The target is chorismate mutase from Acidobacteriota.

Target sequence: MSLADWRRRIDEIDRKLVELLNERSKCALEIGKLKQQANLPLYQPDREREVLENAEHNNGGPLTDAAIRRLFERIIDEARSAERIAMHKDSDGKADAKGGSSDS

Starting minibinder: NSSADEERENRRFIRRTLERINAFLVAPLEAEADGIDDPEVRAKAKRLVEEQKERAQAIIDEVDREAAAAQ

Folding the sequences together gives this model.
Amino acid sequence: MSLADWRRRIDEIDRKLVELLNERSKCALEIGKLKQQANLPLYQPDREREVLENAEHNNGGPLTDAAIRRLFERIIDEARSAERIAMHKDSDGKADAKGGSSDS
Amino acid sequence: NSSADEERENRRFIRRTLERINAFLVAPLEAEADGIDDPEVRAKAKRLVEEQKERAQAIIDEVDREAAAAQ
């Protein structure tokens, strides 16, 4: 296998990875909306810890457990940022709907 | 033909790698959905996860379709 073949493999994997991360993010946002509409907590510390433990447990290398944890923490942080932005816009929309004296 | 065999092995490697990555990405979503206390919300969240898995698999399946078109 040539160097060009390995580069092509990596480029294909990288392109598809971006698509998979965006599909994951869309799903996480929709789940967040369901929780918000049902007055359920968006942040669940026990679930975040479970996610990180699963990632480290399933790590086969060559990345270290610490590297895997850092990657997942970044993924979770970005999903939370998108949820906070969506919640802020939804709150502004409710205020514009003139529900009256409701507290936001 | 050894060139065709190498391309087939190359596509298999990429597909397996992406399937492993996607399984890794989806597991936390499944855990989140399963942990929702409200049964109706849990069912809706689990459906969303299943739909995401189908779309992700379609993205991965493009690896085979693109290679077949190149043949």

All structures and outcomes here are computed predictions, with no affinity measurements behind them.

The first variant combines A31Y and E32D, both in the binder's first helix, and ranks about the same as the starting design. A31 only grazes the target's R47 and E50, whereas the tyrosine hydrogen bonds with both and packs against them and V51. The shorter D32 keeps the salt bridge to the target's K35 but lets go of I31, and the binder's F24 loses the target's A55. The gains and losses may simply cancel, and neither mutation is kept.

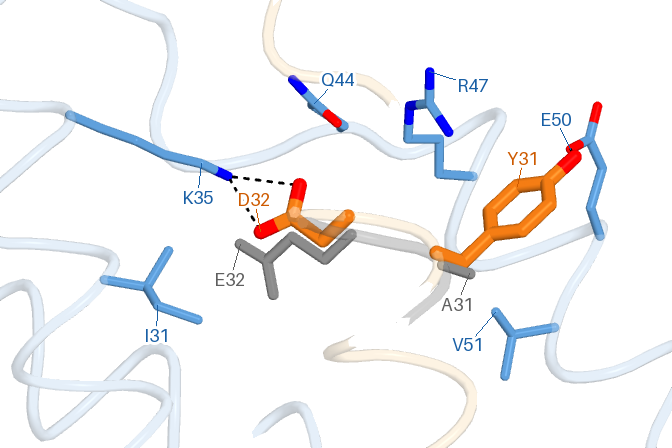
A31Y and E32D near the target's I31, K35, R47, E50 and V51, with old side chains in gray, new ones in orange and target residues in blue. The close-ups each come from a single predicted structure, whose polar contacts are dashed; the description keeps to bonds found in a majority of the models.

E9D, early in the same helix, also leaves the ranking where it was. Glutamate and aspartate both make only glancing contact with the target's R9, so shortening the side chain while keeping its charge has little to disturb.

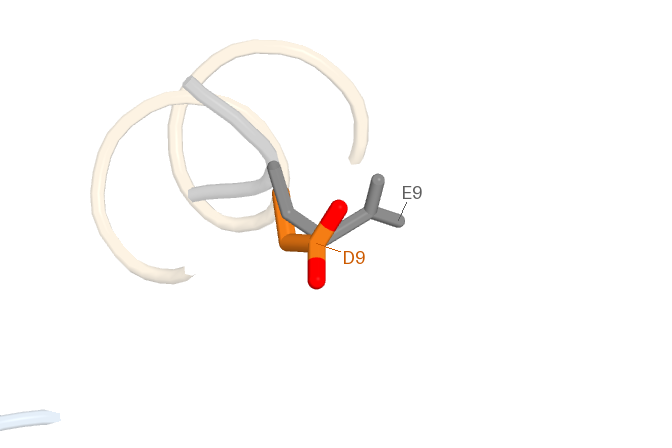
E9D, with no target residue close enough to be drawn.

With I21M, again in the first helix, the design ranks about level with the start. The isoleucine hardly reaches the target's I13 and L17, and the longer methionine packs on both. That is a reasonable match of nonpolar surfaces, but it brings no predicted advantage, and I21 stays.

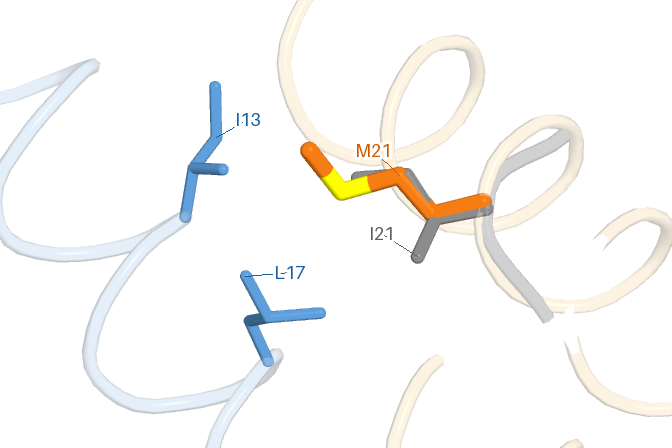
I21M beside the target's I13 and L17.

F13L makes no appreciable difference to the ranking. F13 lies on the first helix against the target's W6, R9 and I13, and the smaller leucine holds no steady contact there, although the binder's V63 picks up the target's K16. The contacts do not explain why losing the ring costs so little. The starting design remains the best design so far.

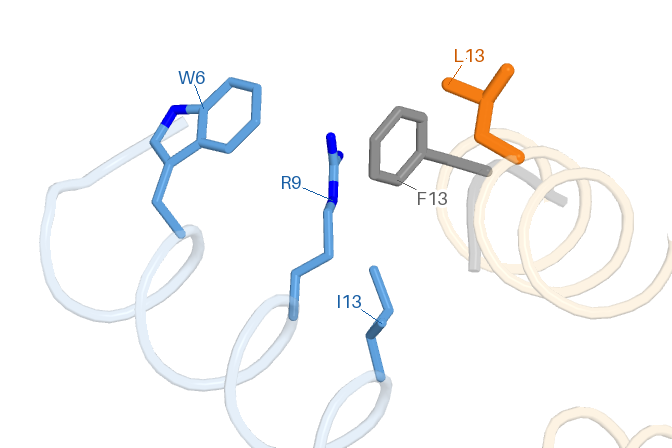
F13L with the target's W6, R9 and I13.

In the second helix, L48H and V63R together rank much like the start. L48 packs on the target's E30 and L34, while the more polar histidine retains only E30. Position 63 trades a faint contact with the target's E12 for an equally faint one with K16, so the arginine finds no salt bridge. Both mutations are set aside.

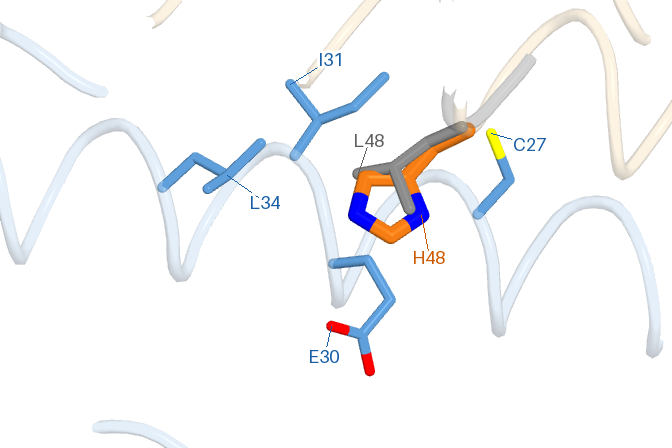
L48H among the target's C27, E30, I31 and L34.

Pairing P28T in the first helix with A68R in the C-terminal tail gives no real change in rank. Threonine keeps the proline's packing on the target's V51 and adds a hydrogen bond to R24, while the backbone of the binder's G35 gains one to the target's Q44. Neither alanine nor arginine at 68 has a lasting contact. The new hydrogen bonds do not lift this pair, and it is not carried forward.

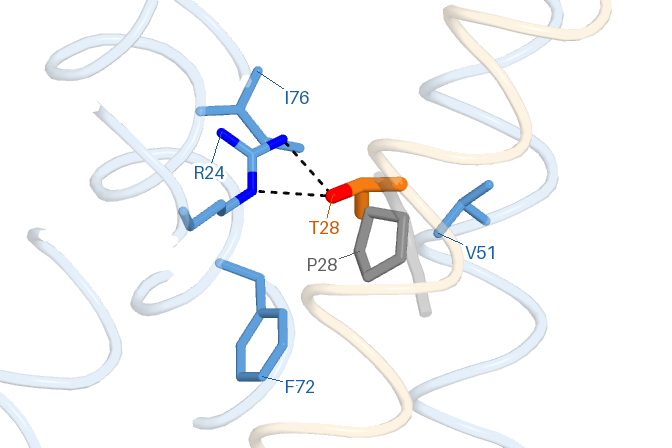
P28T with the target's R24, V51, F72 and I76.

A variant carrying F24Y and E66T ranks on a par with the start. F24, in the first helix, packs on the target's A55, N58, I68 and F72. Tyrosine keeps A55 and F72, and its hydroxyl allows a hydrogen bond to the backbone of N59. In the tail, T66 gives up the glutamate's salt bridges to the target's R15 and K16, but also escapes the like charge of E12. Each mutation looks like a trade, and neither is adopted.

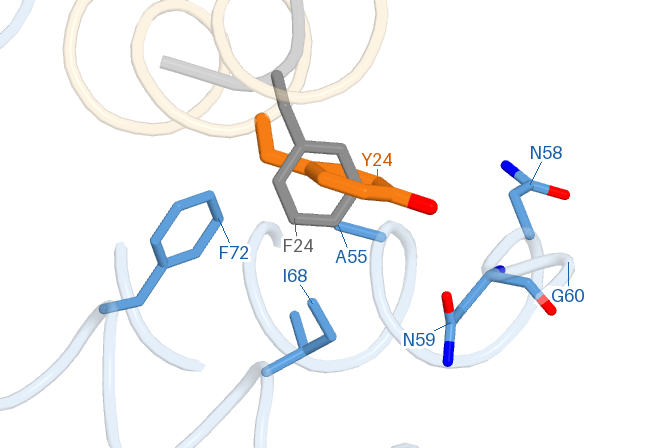
F24Y with the target's A55, N58, N59, I68 and F72.

L18K in the first helix, together with A45G in the second, ranks far lower than the start. L18 packs on the target's I13 and K16. The lysine stays against K16 and forms a salt bridge with E12, but leaves I13. A45 rests on the target's I31, whereas glycine only skims I31 and L34. The likely costs are lost nonpolar packing at both sites, a positive charge next to the target's K16, and glycine's poor helix propensity. Since the mutations come together, the drop cannot be assigned to either, and both are discarded.

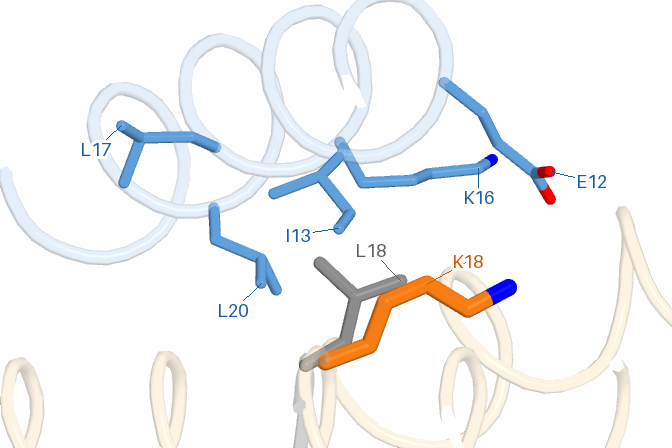
L18K with the target's E12, I13, K16, L17 and L20.

E6R and P28T, both in the first helix, rank higher than the start, and this variant becomes the best design so far. E6 has no steady partner, but the arginine forms a salt bridge with the target's D5. T28 again hydrogen bonds to the target's R24 and packs on V51, and now reaches F72 too. The bond from the binder's G35 to the target's Q44 reappears, and the binder's I59 and I60 gain packing on the target's E23 and L20, respectively. P28T gave no gain alongside A68R, so E6R or the combination may matter, but neither mutation is tested alone. Subsequent variants carry both.

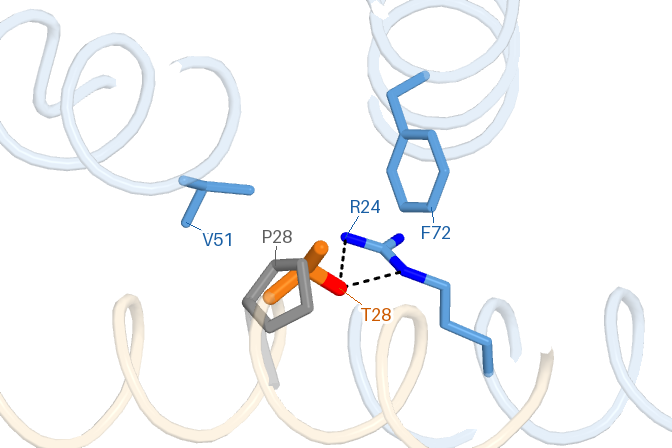
P28T against the target's R24, V51 and F72.

Adding N22K in the first helix and E62Q in the second leaves the rank essentially unchanged from the best design so far. N22 packs on the target's L20, a contact the lysine does not hold. Q62 replaces a salt bridge to the target's K16 with a hydrogen bond, and sheds the like charge near E19. Losing an attraction along with a repulsion may come out even. The pair is dropped.

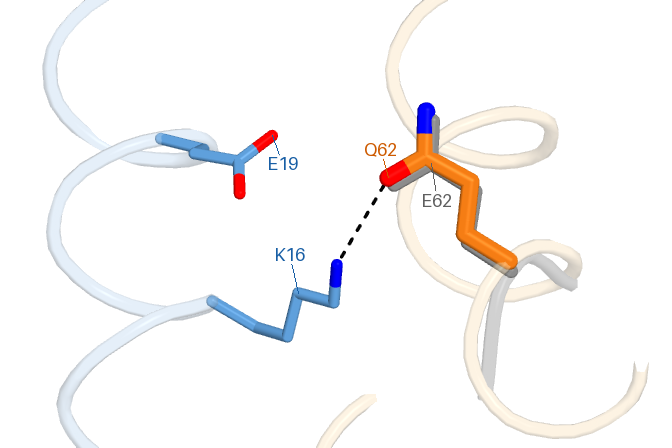
E62Q near the target's K16 and E19.

Q52F, in the middle of the second helix, ranks neither higher nor lower to any real degree. The glutamine packs on the target's E23 and C27, and the ring covers these and R24. However, the binder's N22 and I60 come off the target's L20, so the bulk may be redistributing packing more than adding to it. Q52 is retained.

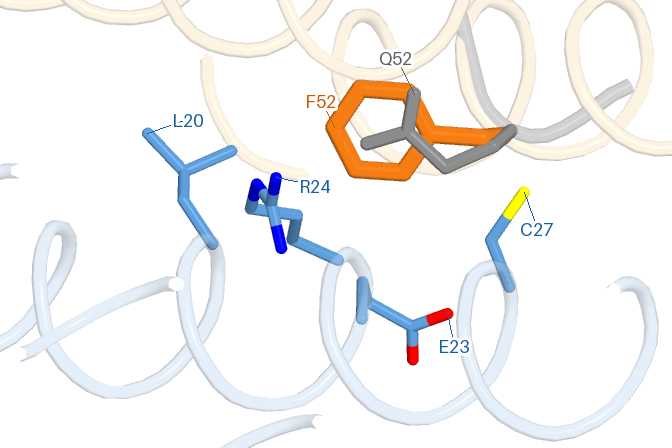
Q52F with the target's L20, E23, R24 and C27.

F24M ranks higher and takes over as the best design so far. In the design it replaces, F24 packs on the target's N58 and F72, while methionine keeps only F72. The salt bridge from the binder's R6 to the target's D5 also disappears. This is a single mutation, so the gain belongs to it, yet the contacts do not account for it. Possibly a flexible nonpolar chain settles against the target's F72 more easily than a rigid phenylalanine or tyrosine ring. M24 is carried forward with R6 and T28.

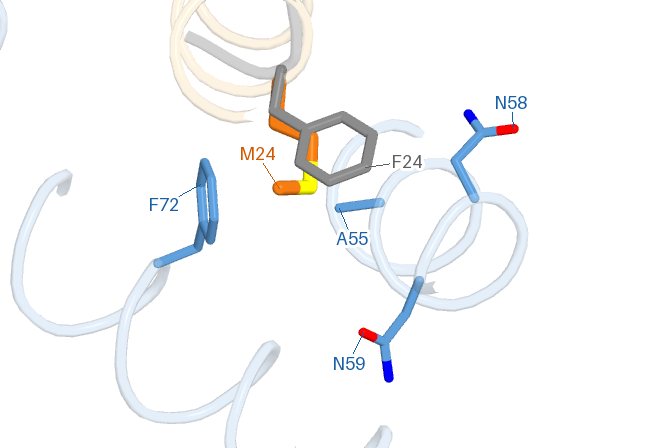
F24M with the target's A55, N58, N59 and F72.

On that background, A43R in the second helix ranks about the same. Neither side chain makes a steady contact with the target, which fits a position outside the interface. The binder's R6 regains its salt bridge to the target's D5, without any benefit to the ranking, and A43 stays.

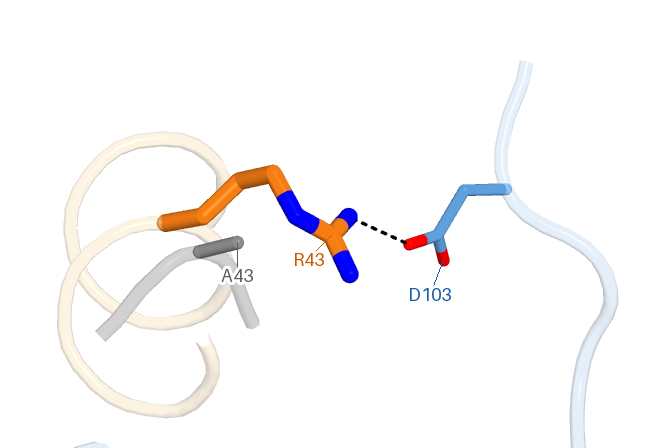
A43R with the target's D103.

Q52F, now tried in the presence of M24, again leaves the rank largely unmoved. As before, the ring adds the target's R24 to the glutamine's contacts with E23 and C27. This time the binder's L25 loses its packing on the target's L21 and R24, and the binder's N22 again loses L20. The phenylalanine seems to gain its contact at the expense of the first helix, and it is not kept.

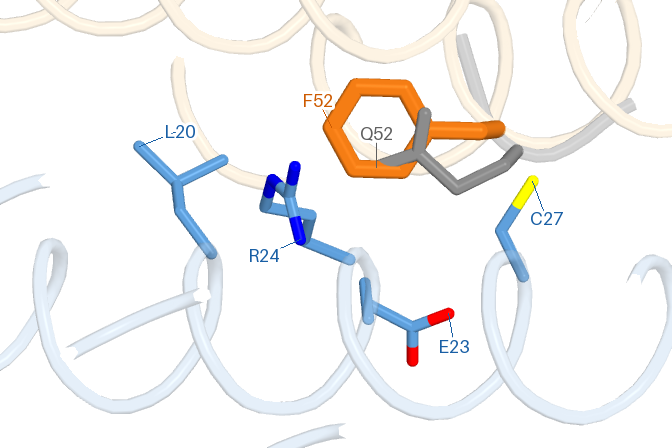
Q52F in the M24 background, with the target's L20, E23, R24 and C27.

In the loop between the helices, D38H ranks level with the best design so far. The aspartate just brushes the target's L40, and histidine packs against it. An imidazole is a more plausible neighbor for leucine than a carboxylate is, but this peripheral contact seems to count for little, so D38 remains.

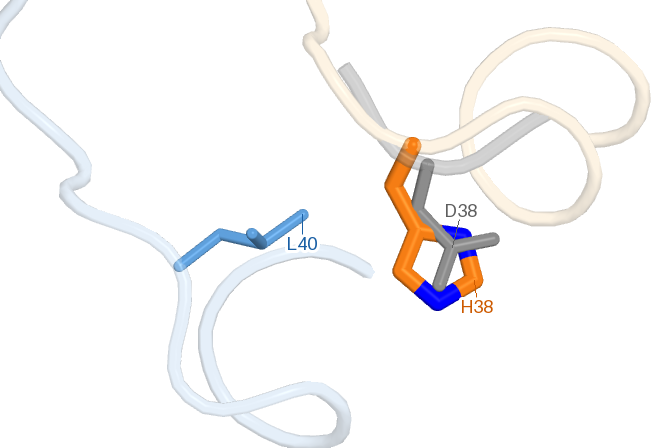
D38H beside the target's L40.

The combination of L29M and R55E produces no clear shift in rank. In the first helix, methionine packs on the target's R24, C27 and A28 just as leucine does. In the second, the charge reversal turns a salt bridge with the target's E23 into a like-charge approach. One would expect a penalty, and its absence suggests that this bridge contributes little, unless something else in the variant compensates. Neither mutation is taken up.

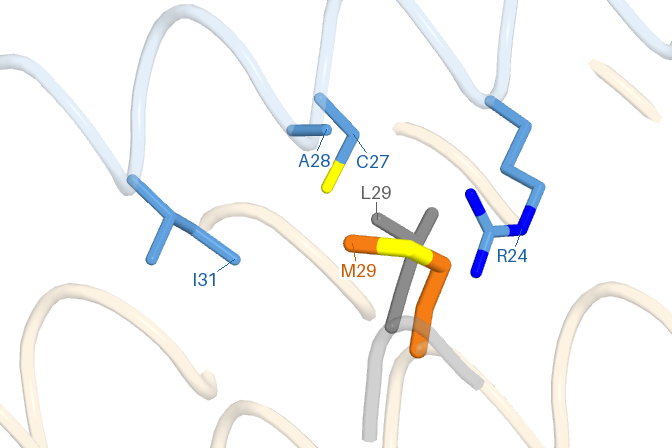
L29M against the target's R24, C27, A28 and I31.

V49I, in the second helix, ranks about equal to the best design so far. Valine falls just short of packing on the target's C27 and I31, and the extra carbon brings isoleucine onto I31. The binder's A45 already covers that residue, which may be why the addition makes no difference. V49 is kept.

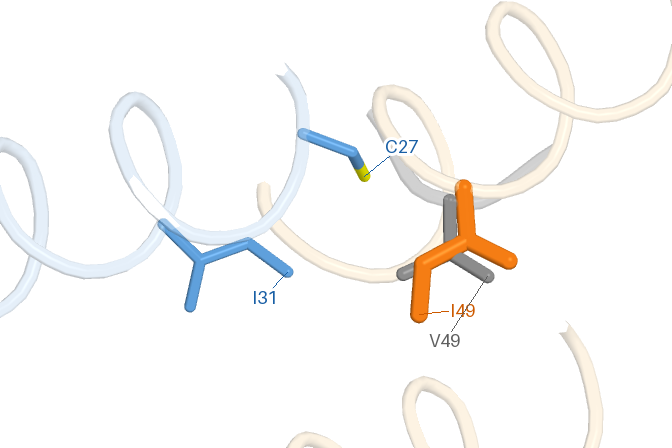
V49I near the target's C27 and I31.

V63L, at the end of the second helix, likewise holds the rank steady. Both side chains pack on the target's K16, presumably along its aliphatic stem, and the larger one finds no new partner. The mutation is not adopted.

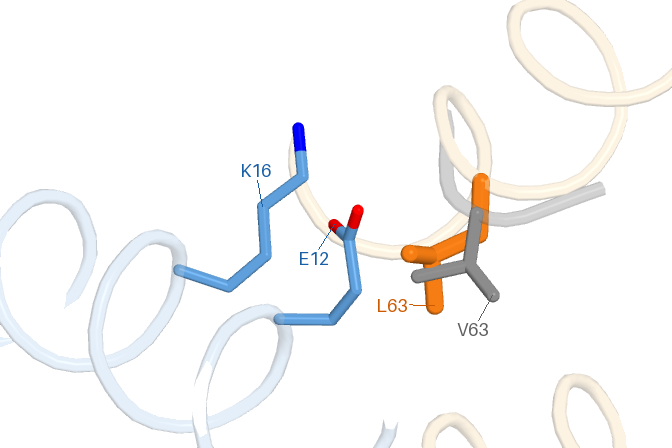
V63L with the target's E12 and K16.

The best design overall carries E6R, F24M and P28T. It ranks higher than the start, and its interface is predicted with confidence.

Final sequence: NSSADRERENRRFIRRTLERINAMLVATLEAEADGIDDPEVRAKAKRLVEEQKERAQAIIDEVDREAAAAQ

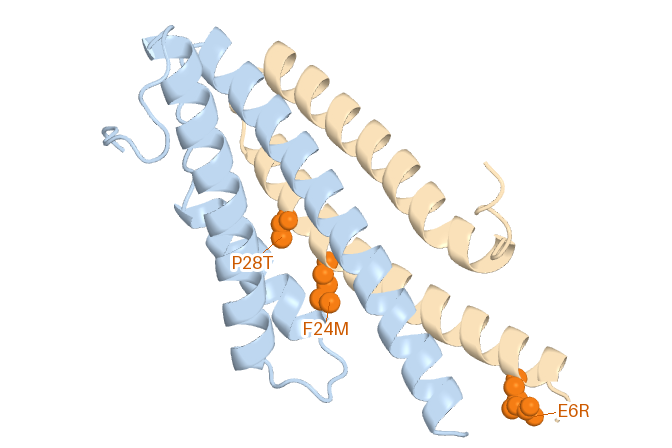
The final complex, with the target in pale blue, the binder in pale orange and the side chains that differ from the start as orange spheres.

For this target, the predictions favor two helices laying mostly nonpolar side chains along its helical surface. From the binder's first helix, F13, I14, T17 and L18 gather around the target's I13, L25 reaches the target's L20, L21, F72 and I75, and L29 covers its R24, C27 and A28. From the second, V41, A45 and L48 cover the target's I31, L34 and L40, and I59 lies on its L20.

The best-supported preference is at binder position 24, where methionine against the target's F72 ranks above phenylalanine. Threonine at 28 suits its surroundings, hydrogen bonding to the target's R24 while packing on V51 and F72, but its gain is seen only together with arginine at 6, whose salt bridge to the target's D5 comes and goes. The binder's R55 and E62 complement the target's E23 and K16, although variants that remove those bridges hold their rank.

The predictions favor keeping leucine at binder position 18 and alanine at 45, since putting lysine and glycine there together causes the only large drop. They give no reason to add bulk at 21, 38, 49, 52 or 63, where larger side chains often touch more of the target without ranking higher.